# Fitting a minibinder to a four-helix bundle copper-binding protein

A methionine with a flexible, oily side chain lies on one helical face of the target, a four-helix bundle copper-binding protein from Bacteroidota. A 64-residue minibinder lays two helices across this face.

Target sequence: MSHKQNQSMINALLNCATECHHCVAACLEEQDVKMLADCIKLDIDCAEICSMTAGFVARGSAHAGHLLAECAEICNACAEECEKHSHMQHCKDCAEACRKCAEACKQMEHA

Starting binder: KLSEEQKKERIEVAEEVIEYLRKKLKALEKAAKKNGGGSSIIRILIRRLRIAIFIMKKMLKKVK

That methionine, target M52, meets the binder's second helix, while the first helix runs past target L28, K34, K41 and D45. All structures and binding outcomes here are computational estimates, and none has been measured. Each variant is compared with the parent sequence, the best design so far.

## The first helix near target L28 and K34

Does E9→N reduce the binder's hold on the target?

No, the predicted hold becomes firmer, and N9 enters the parent sequence. Both side chains rest against target K34, while binder K24 and I41 lose some packing. These contacts do not explain the gain.

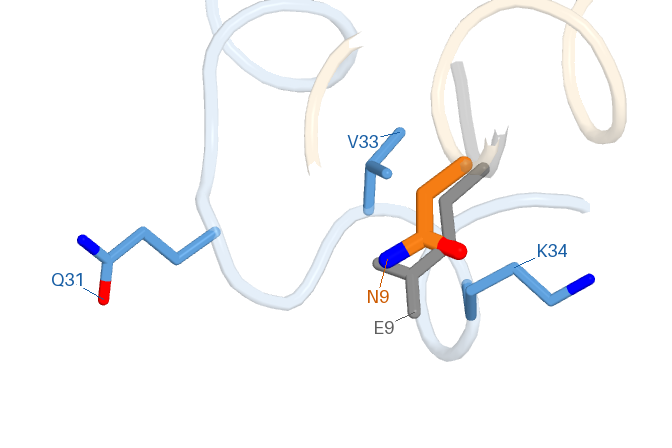
E9→N beside target Q31, V33 and K34, with the old side chain gray, the new one orange and target residues blue. Each close-up shows one of several predicted models, with close polar atoms joined by dashes; the description keeps to bonds found in a majority of the models.

Would R10→K be a step backward?

Yes, predicted binding worsens, so R10 stays. Arginine hydrogen-bonds to the backbone of target L28 and E29. Lysine still touches L28 and forms a salt bridge with E29, but this apparently does not make up for losing those bonds.

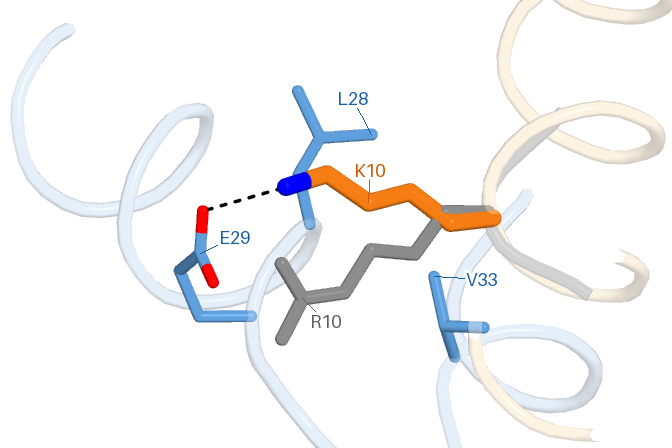
R10→K beside target L28, E29 and V33.

## The second helix and the face around target M52

If only improvements are worth keeping, does S40→E qualify?

It does: computed binding goes up, and E40 is carried forward. Serine has no steady partner, whereas the longer glutamate reaches target F56, and binder I41 regains target H63. This added packing may outweigh binder M56 losing contact with target I44.

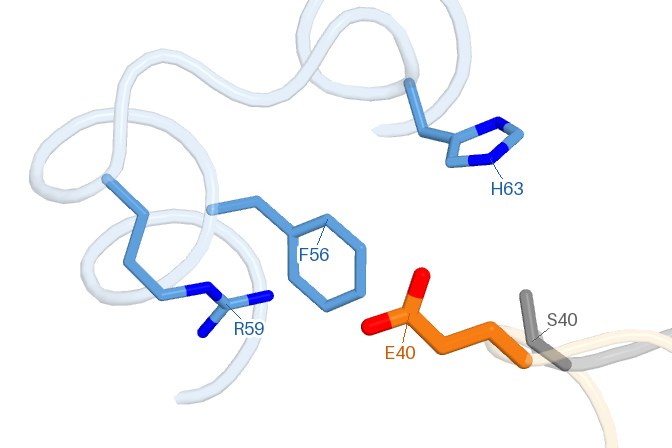
S40→E beside target F56, R59 and H63.

Would E16→F, Y20→K, I44→M and R48→K together make the binder bind any differently?

Yes, it is predicted to bind far more weakly, and the set is dropped. The mutations remove salt bridges to target K41 and E48 and tyrosine's hydrogen bond to target D45, and alter a side chain lying on target M52 and F56. The variant cannot be placed reliably, and no single mutation can be blamed.

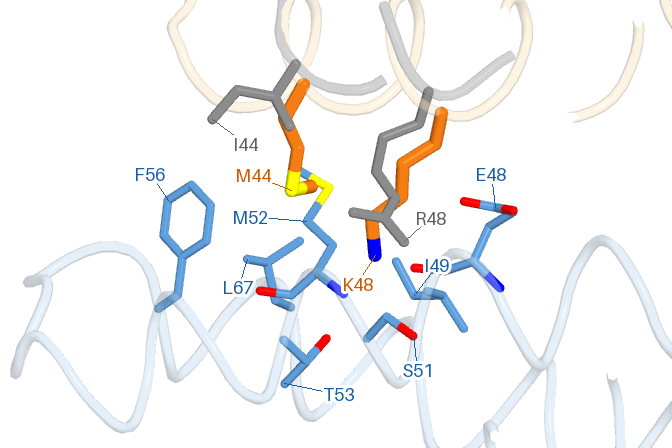
R48→K and I44→M laid onto the earlier design's pose, near target E48, S51, M52 and F56.

Does K64→Q damage the interface?

No, it is expected to benefit binding, and Q64 is kept. Neither residue at this terminal position touches the target steadily, so the contacts offer no explanation.

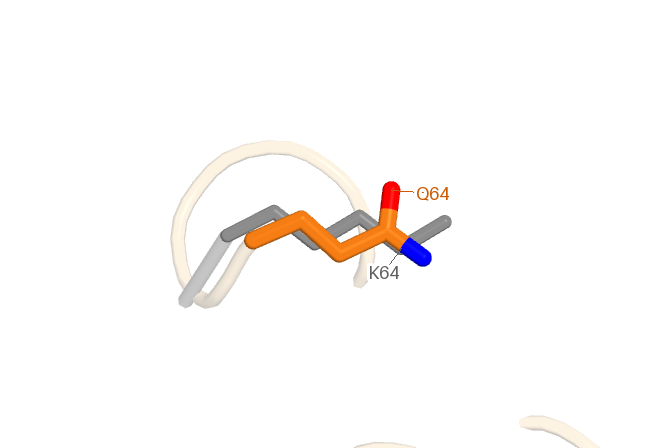
K64→Q, with no target residue close enough to draw.

What does R48→Q do to target engagement?

Much weaker engagement is predicted, so R48 stays. Arginine forms a salt bridge and a backbone hydrogen bond with target E48 and leans on target M52. Glutamine only grazes them, probably because it lacks both the reach and the positive charge.

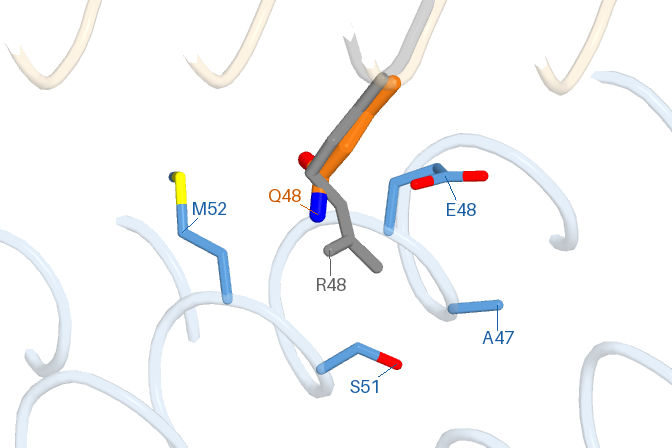
R48→Q beside target E48, S51 and M52.

## The two ends of the site, at target L28 and F56

Does R10→L loosen the binder's hold?

Yes, the modelled hold is greatly reduced, and the parent sequence stands. Leucine's side chain cannot make arginine's hydrogen bonds to the backbone of target L28 and E29. That loss may matter here, though no dependable bound structure emerges to show it.

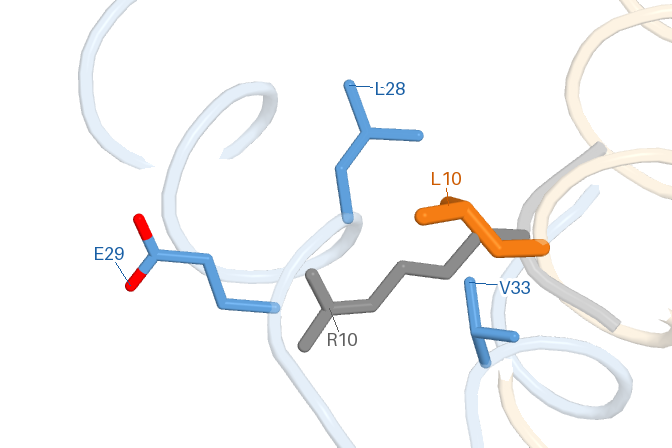
R10→L beside target L28, E29 and V33.

Would combining Q6→Y, E16→L, E40→Y and I41→V set the binder back?

Yes, predicted binding worsens sharply, and none is kept. Binder Q6 and E40 only skim the target in the parent, but E16 pairs with target K41, and I41 nestles among target M52, F56, H63 and L67. Disturbing either could be costly, but the variant's placement is uncertain and the effects cannot be separated.

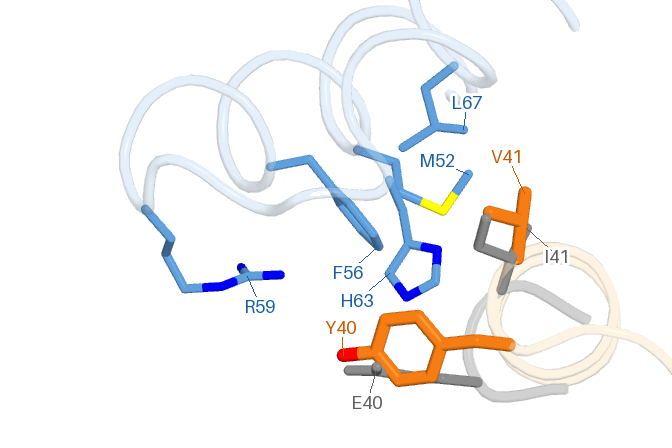
I41→V and E40→Y near target M52, F56, H63 and L67.

Does M56→H count as an improvement?

It does not: computed binding falls steeply, so M56 stays. Methionine lies against target L28, and the histidine variant has no trustworthy placement. A rigid, polar ring may suit this oily patch poorly.

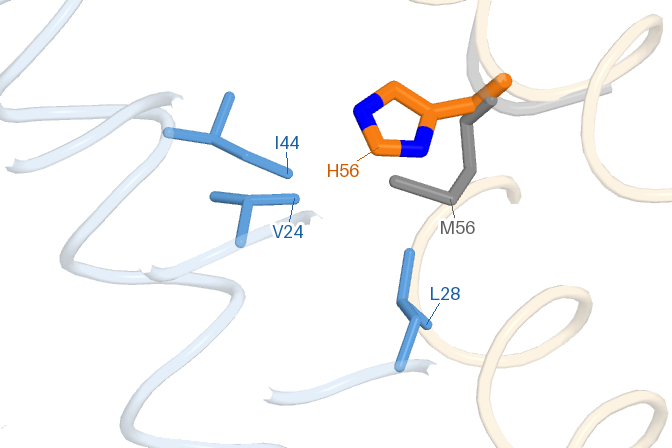
M56→H beside target V24, L28 and I44.

Would I41→Y leave binding any different from that of the parent sequence?

Yes, it is predicted to be weaker, and I41 is retained. Tyrosine still meets target M52, F56 and H63, but trades target L67 for H66. The ring may be too bulky to sit where isoleucine does.

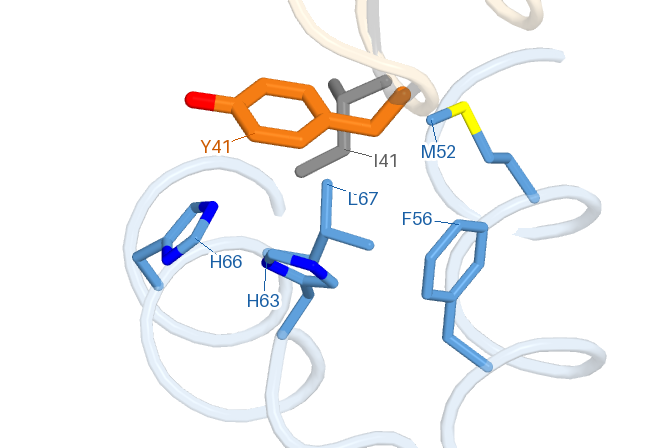
I41→Y among target M52, F56, H63, H66 and L67.

Does Q6→R harm the interface?

Yes, binding is expected to suffer badly, so Q6 stays. Glutamine only brushes target Q31, while arginine settles against it. Far away, binder I41 loses target L67, but the local contact does not account for so large a drop.

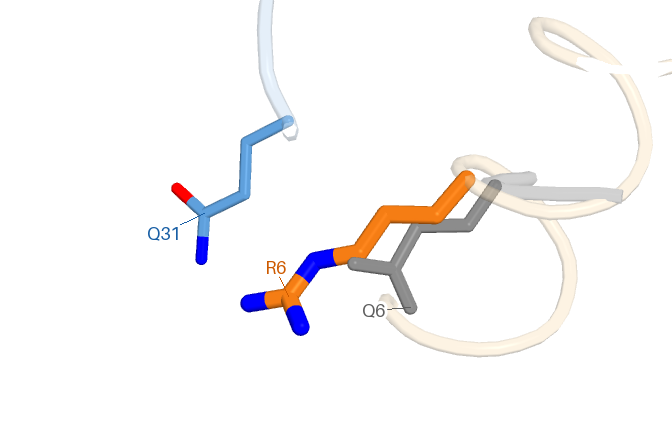
Q6→R beside target Q31.

What is the consequence of I44→E for target engagement?

Essentially no change is predicted, and the mutation is not adopted. Glutamate keeps isoleucine's contact with target M52 but loses F56, and binder I41 and R48 also shed contacts. New polar links may compensate: binder E40 forms a salt bridge with target R59, and binder R48 hydrogen-bonds to target S51.

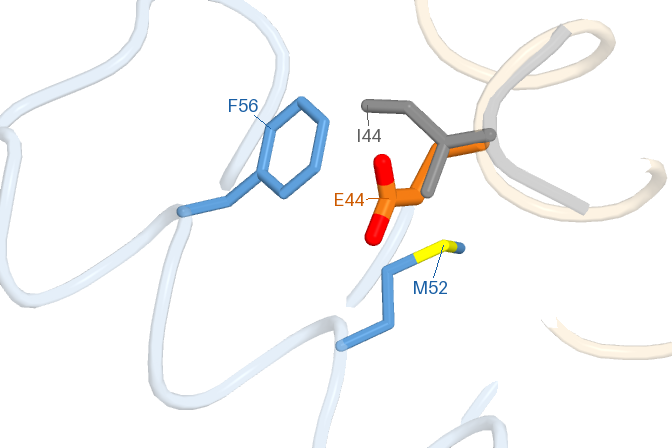
Binder I44→E beside target M52 and F56.

Does I41→F weaken the binder's grip?

Yes, the modelled grip is reduced, and I41 remains. Like tyrosine, phenylalanine exchanges target L67 for H66 while keeping M52, F56 and H63. Since it has no hydroxyl, the ring's size or shape is the likelier problem in both variants.

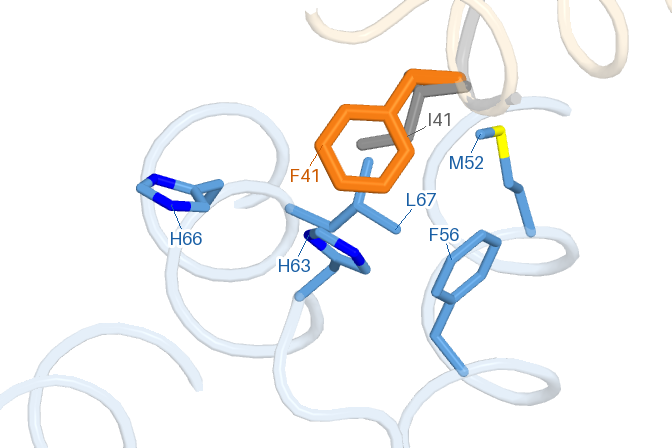
I41→F among target M52, F56, H63, H66 and L67.

## The stretch from target L28 to E48

Would E5→Q, R10→L, A52→Q and K58→N together be a step backward?

No, they are a predicted step forward, and all four join the parent sequence. Binder positions 5 and 58 have no steady target contact before or after. Binder L10 touches target L28 but gives up arginine's backbone bonds. Where alanine hardly reaches, binder Q52 lies against target I44 and E48 and hydrogen-bonds to the latter. This may offset R10→L, which fares very poorly alone, though no variant isolates A52→Q.

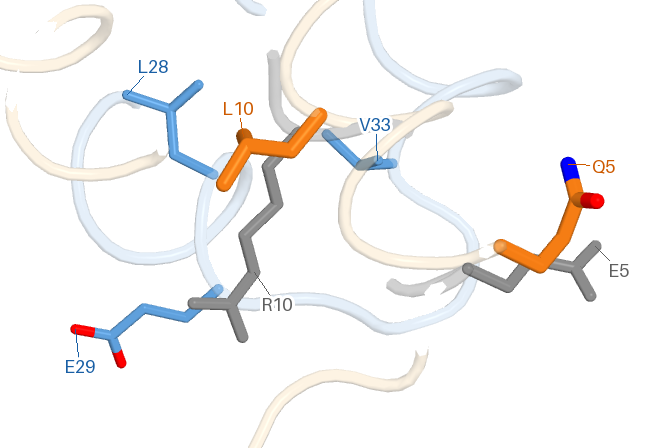
R10→L and E5→Q, with target L28, E29 and V33.

Does the set K7→R, N9→D, A14→L and K24→R qualify as a gain?

It does not: computed binding is about flat, and the parent sequence stands. Binder position 7 still lacks a steady partner, D9 keeps the contact with target K34, and R24 preserves the salt bridge to target D45. Binder L14 newly reaches target L28 and binder M56 regains target I44, but binder I41 loses target F56, so the changes may cancel.

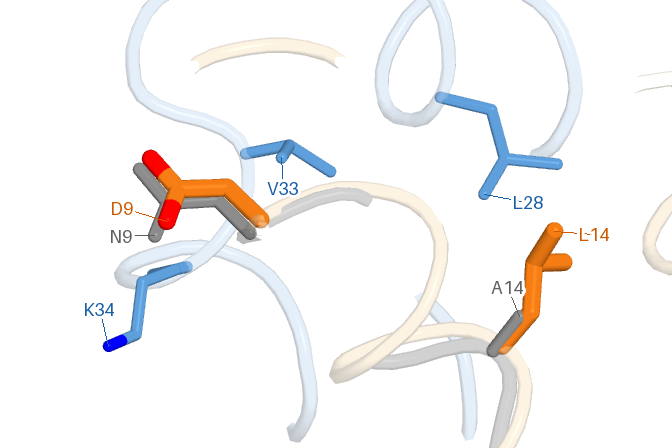
N9→D and A14→L near target L28, V33 and K34.

Would M56→H change binding in the current parent sequence?

Yes, predicted binding is again far weaker, and M56 stays. Methionine now only brushes target L28 and I44, whereas histidine presses on that isoleucine, and binder I41 loses target M52. Closer contact seems no help when it sets a polar ring against a nonpolar surface.

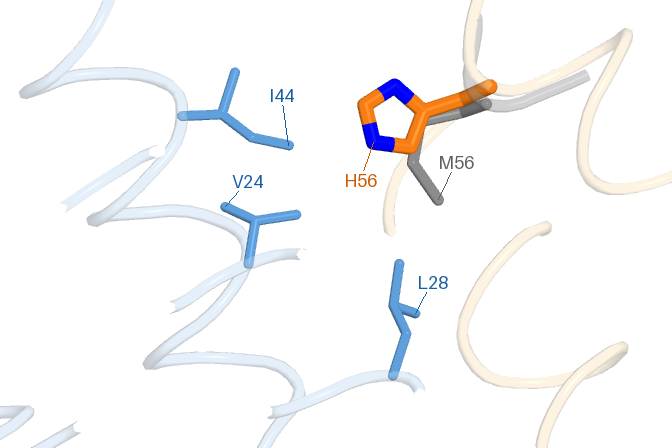
M56→H near target V24, L28 and I44.

Does R48→E damage the interface?

Yes, binding is expected to suffer severely, so R48 is retained. The salt bridge to target E48 and the contact with target M52 disappear, and binder Q52 also loses its hydrogen bond to target E48. Repulsion between the glutamates plausibly contributes, although neutral glutamine's poor result suggests that losing arginine is costly in itself.

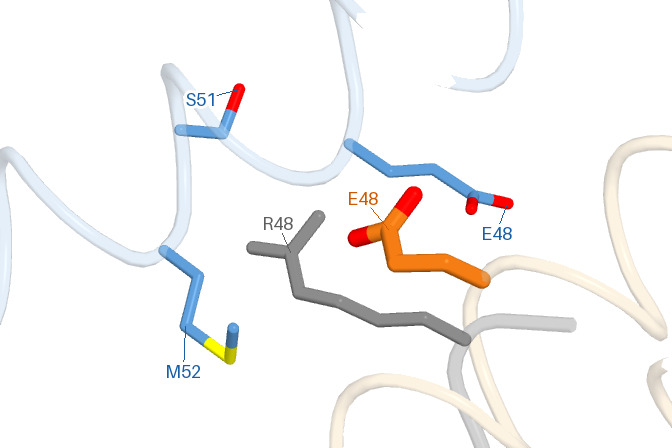
Binder R48→E beside target E48, S51 and M52.

How does N9→L affect target engagement?

Predicted engagement is much weaker, and N9 stays. Asparagine rests against target K34, while the leucine variant yields no reliable bound arrangement. Glutamate, asparagine and aspartate all maintain that contact, suggesting that this position prefers a polar side chain.

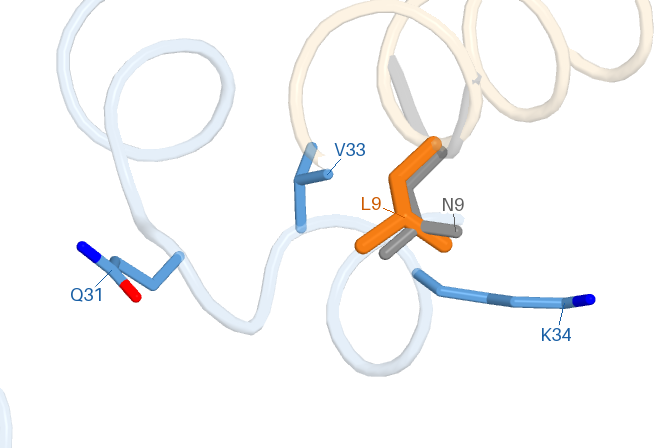
N9→L beside target Q31, V33 and K34.

## The whole interface

The best design overall carries E5→Q, E9→N, R10→L, S40→E, A52→Q, K58→N and K64→Q. It is predicted to bind far better than the start, with a confidently modelled interface.

Final binder: KLSEQQKKNLIEVAEEVIEYLRKKLKALEKAAKKNGGGSEIIRILIRRLRIQIFIMKNMLKKVQ

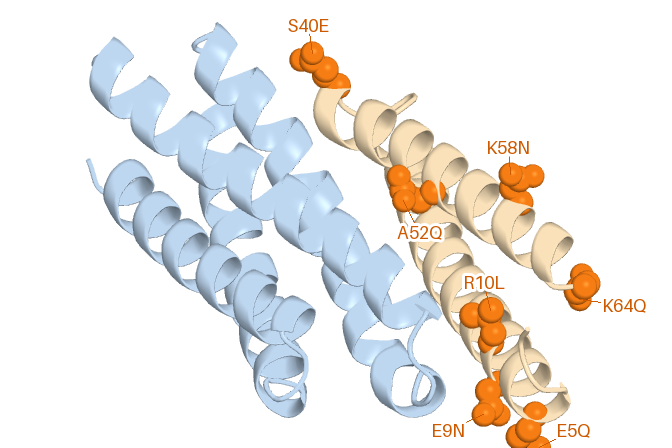
The final complex, with the target pale blue, the binder pale orange and side chains that differ from the start as orange spheres.

What does this target want from a binder?

On the binder's second helix, the predictions favor a long, positive arginine at 48 facing target E48, a branched, nonpolar isoleucine at 41 reaching target L67, and methionine at 56. Glutamine at 52 adds a hydrogen bond, though its benefit is seen only in combination, and position 44 tolerates glutamate.

On the first helix, they favor a small polar residue at 9. Binder V13, V17 and L21, never varied, supply nonpolar packing, while E12 and E16 pair with target K34 and K41, and binder Y20 and K24 engage target D45.

The predictions disfavor aromatic rings at binder position 41, glutamine or glutamate at 48, histidine at 56, leucine at 9 and arginine at 6. They also disfavor replacing R10 on its own, since leucine there is tolerated only alongside other mutations.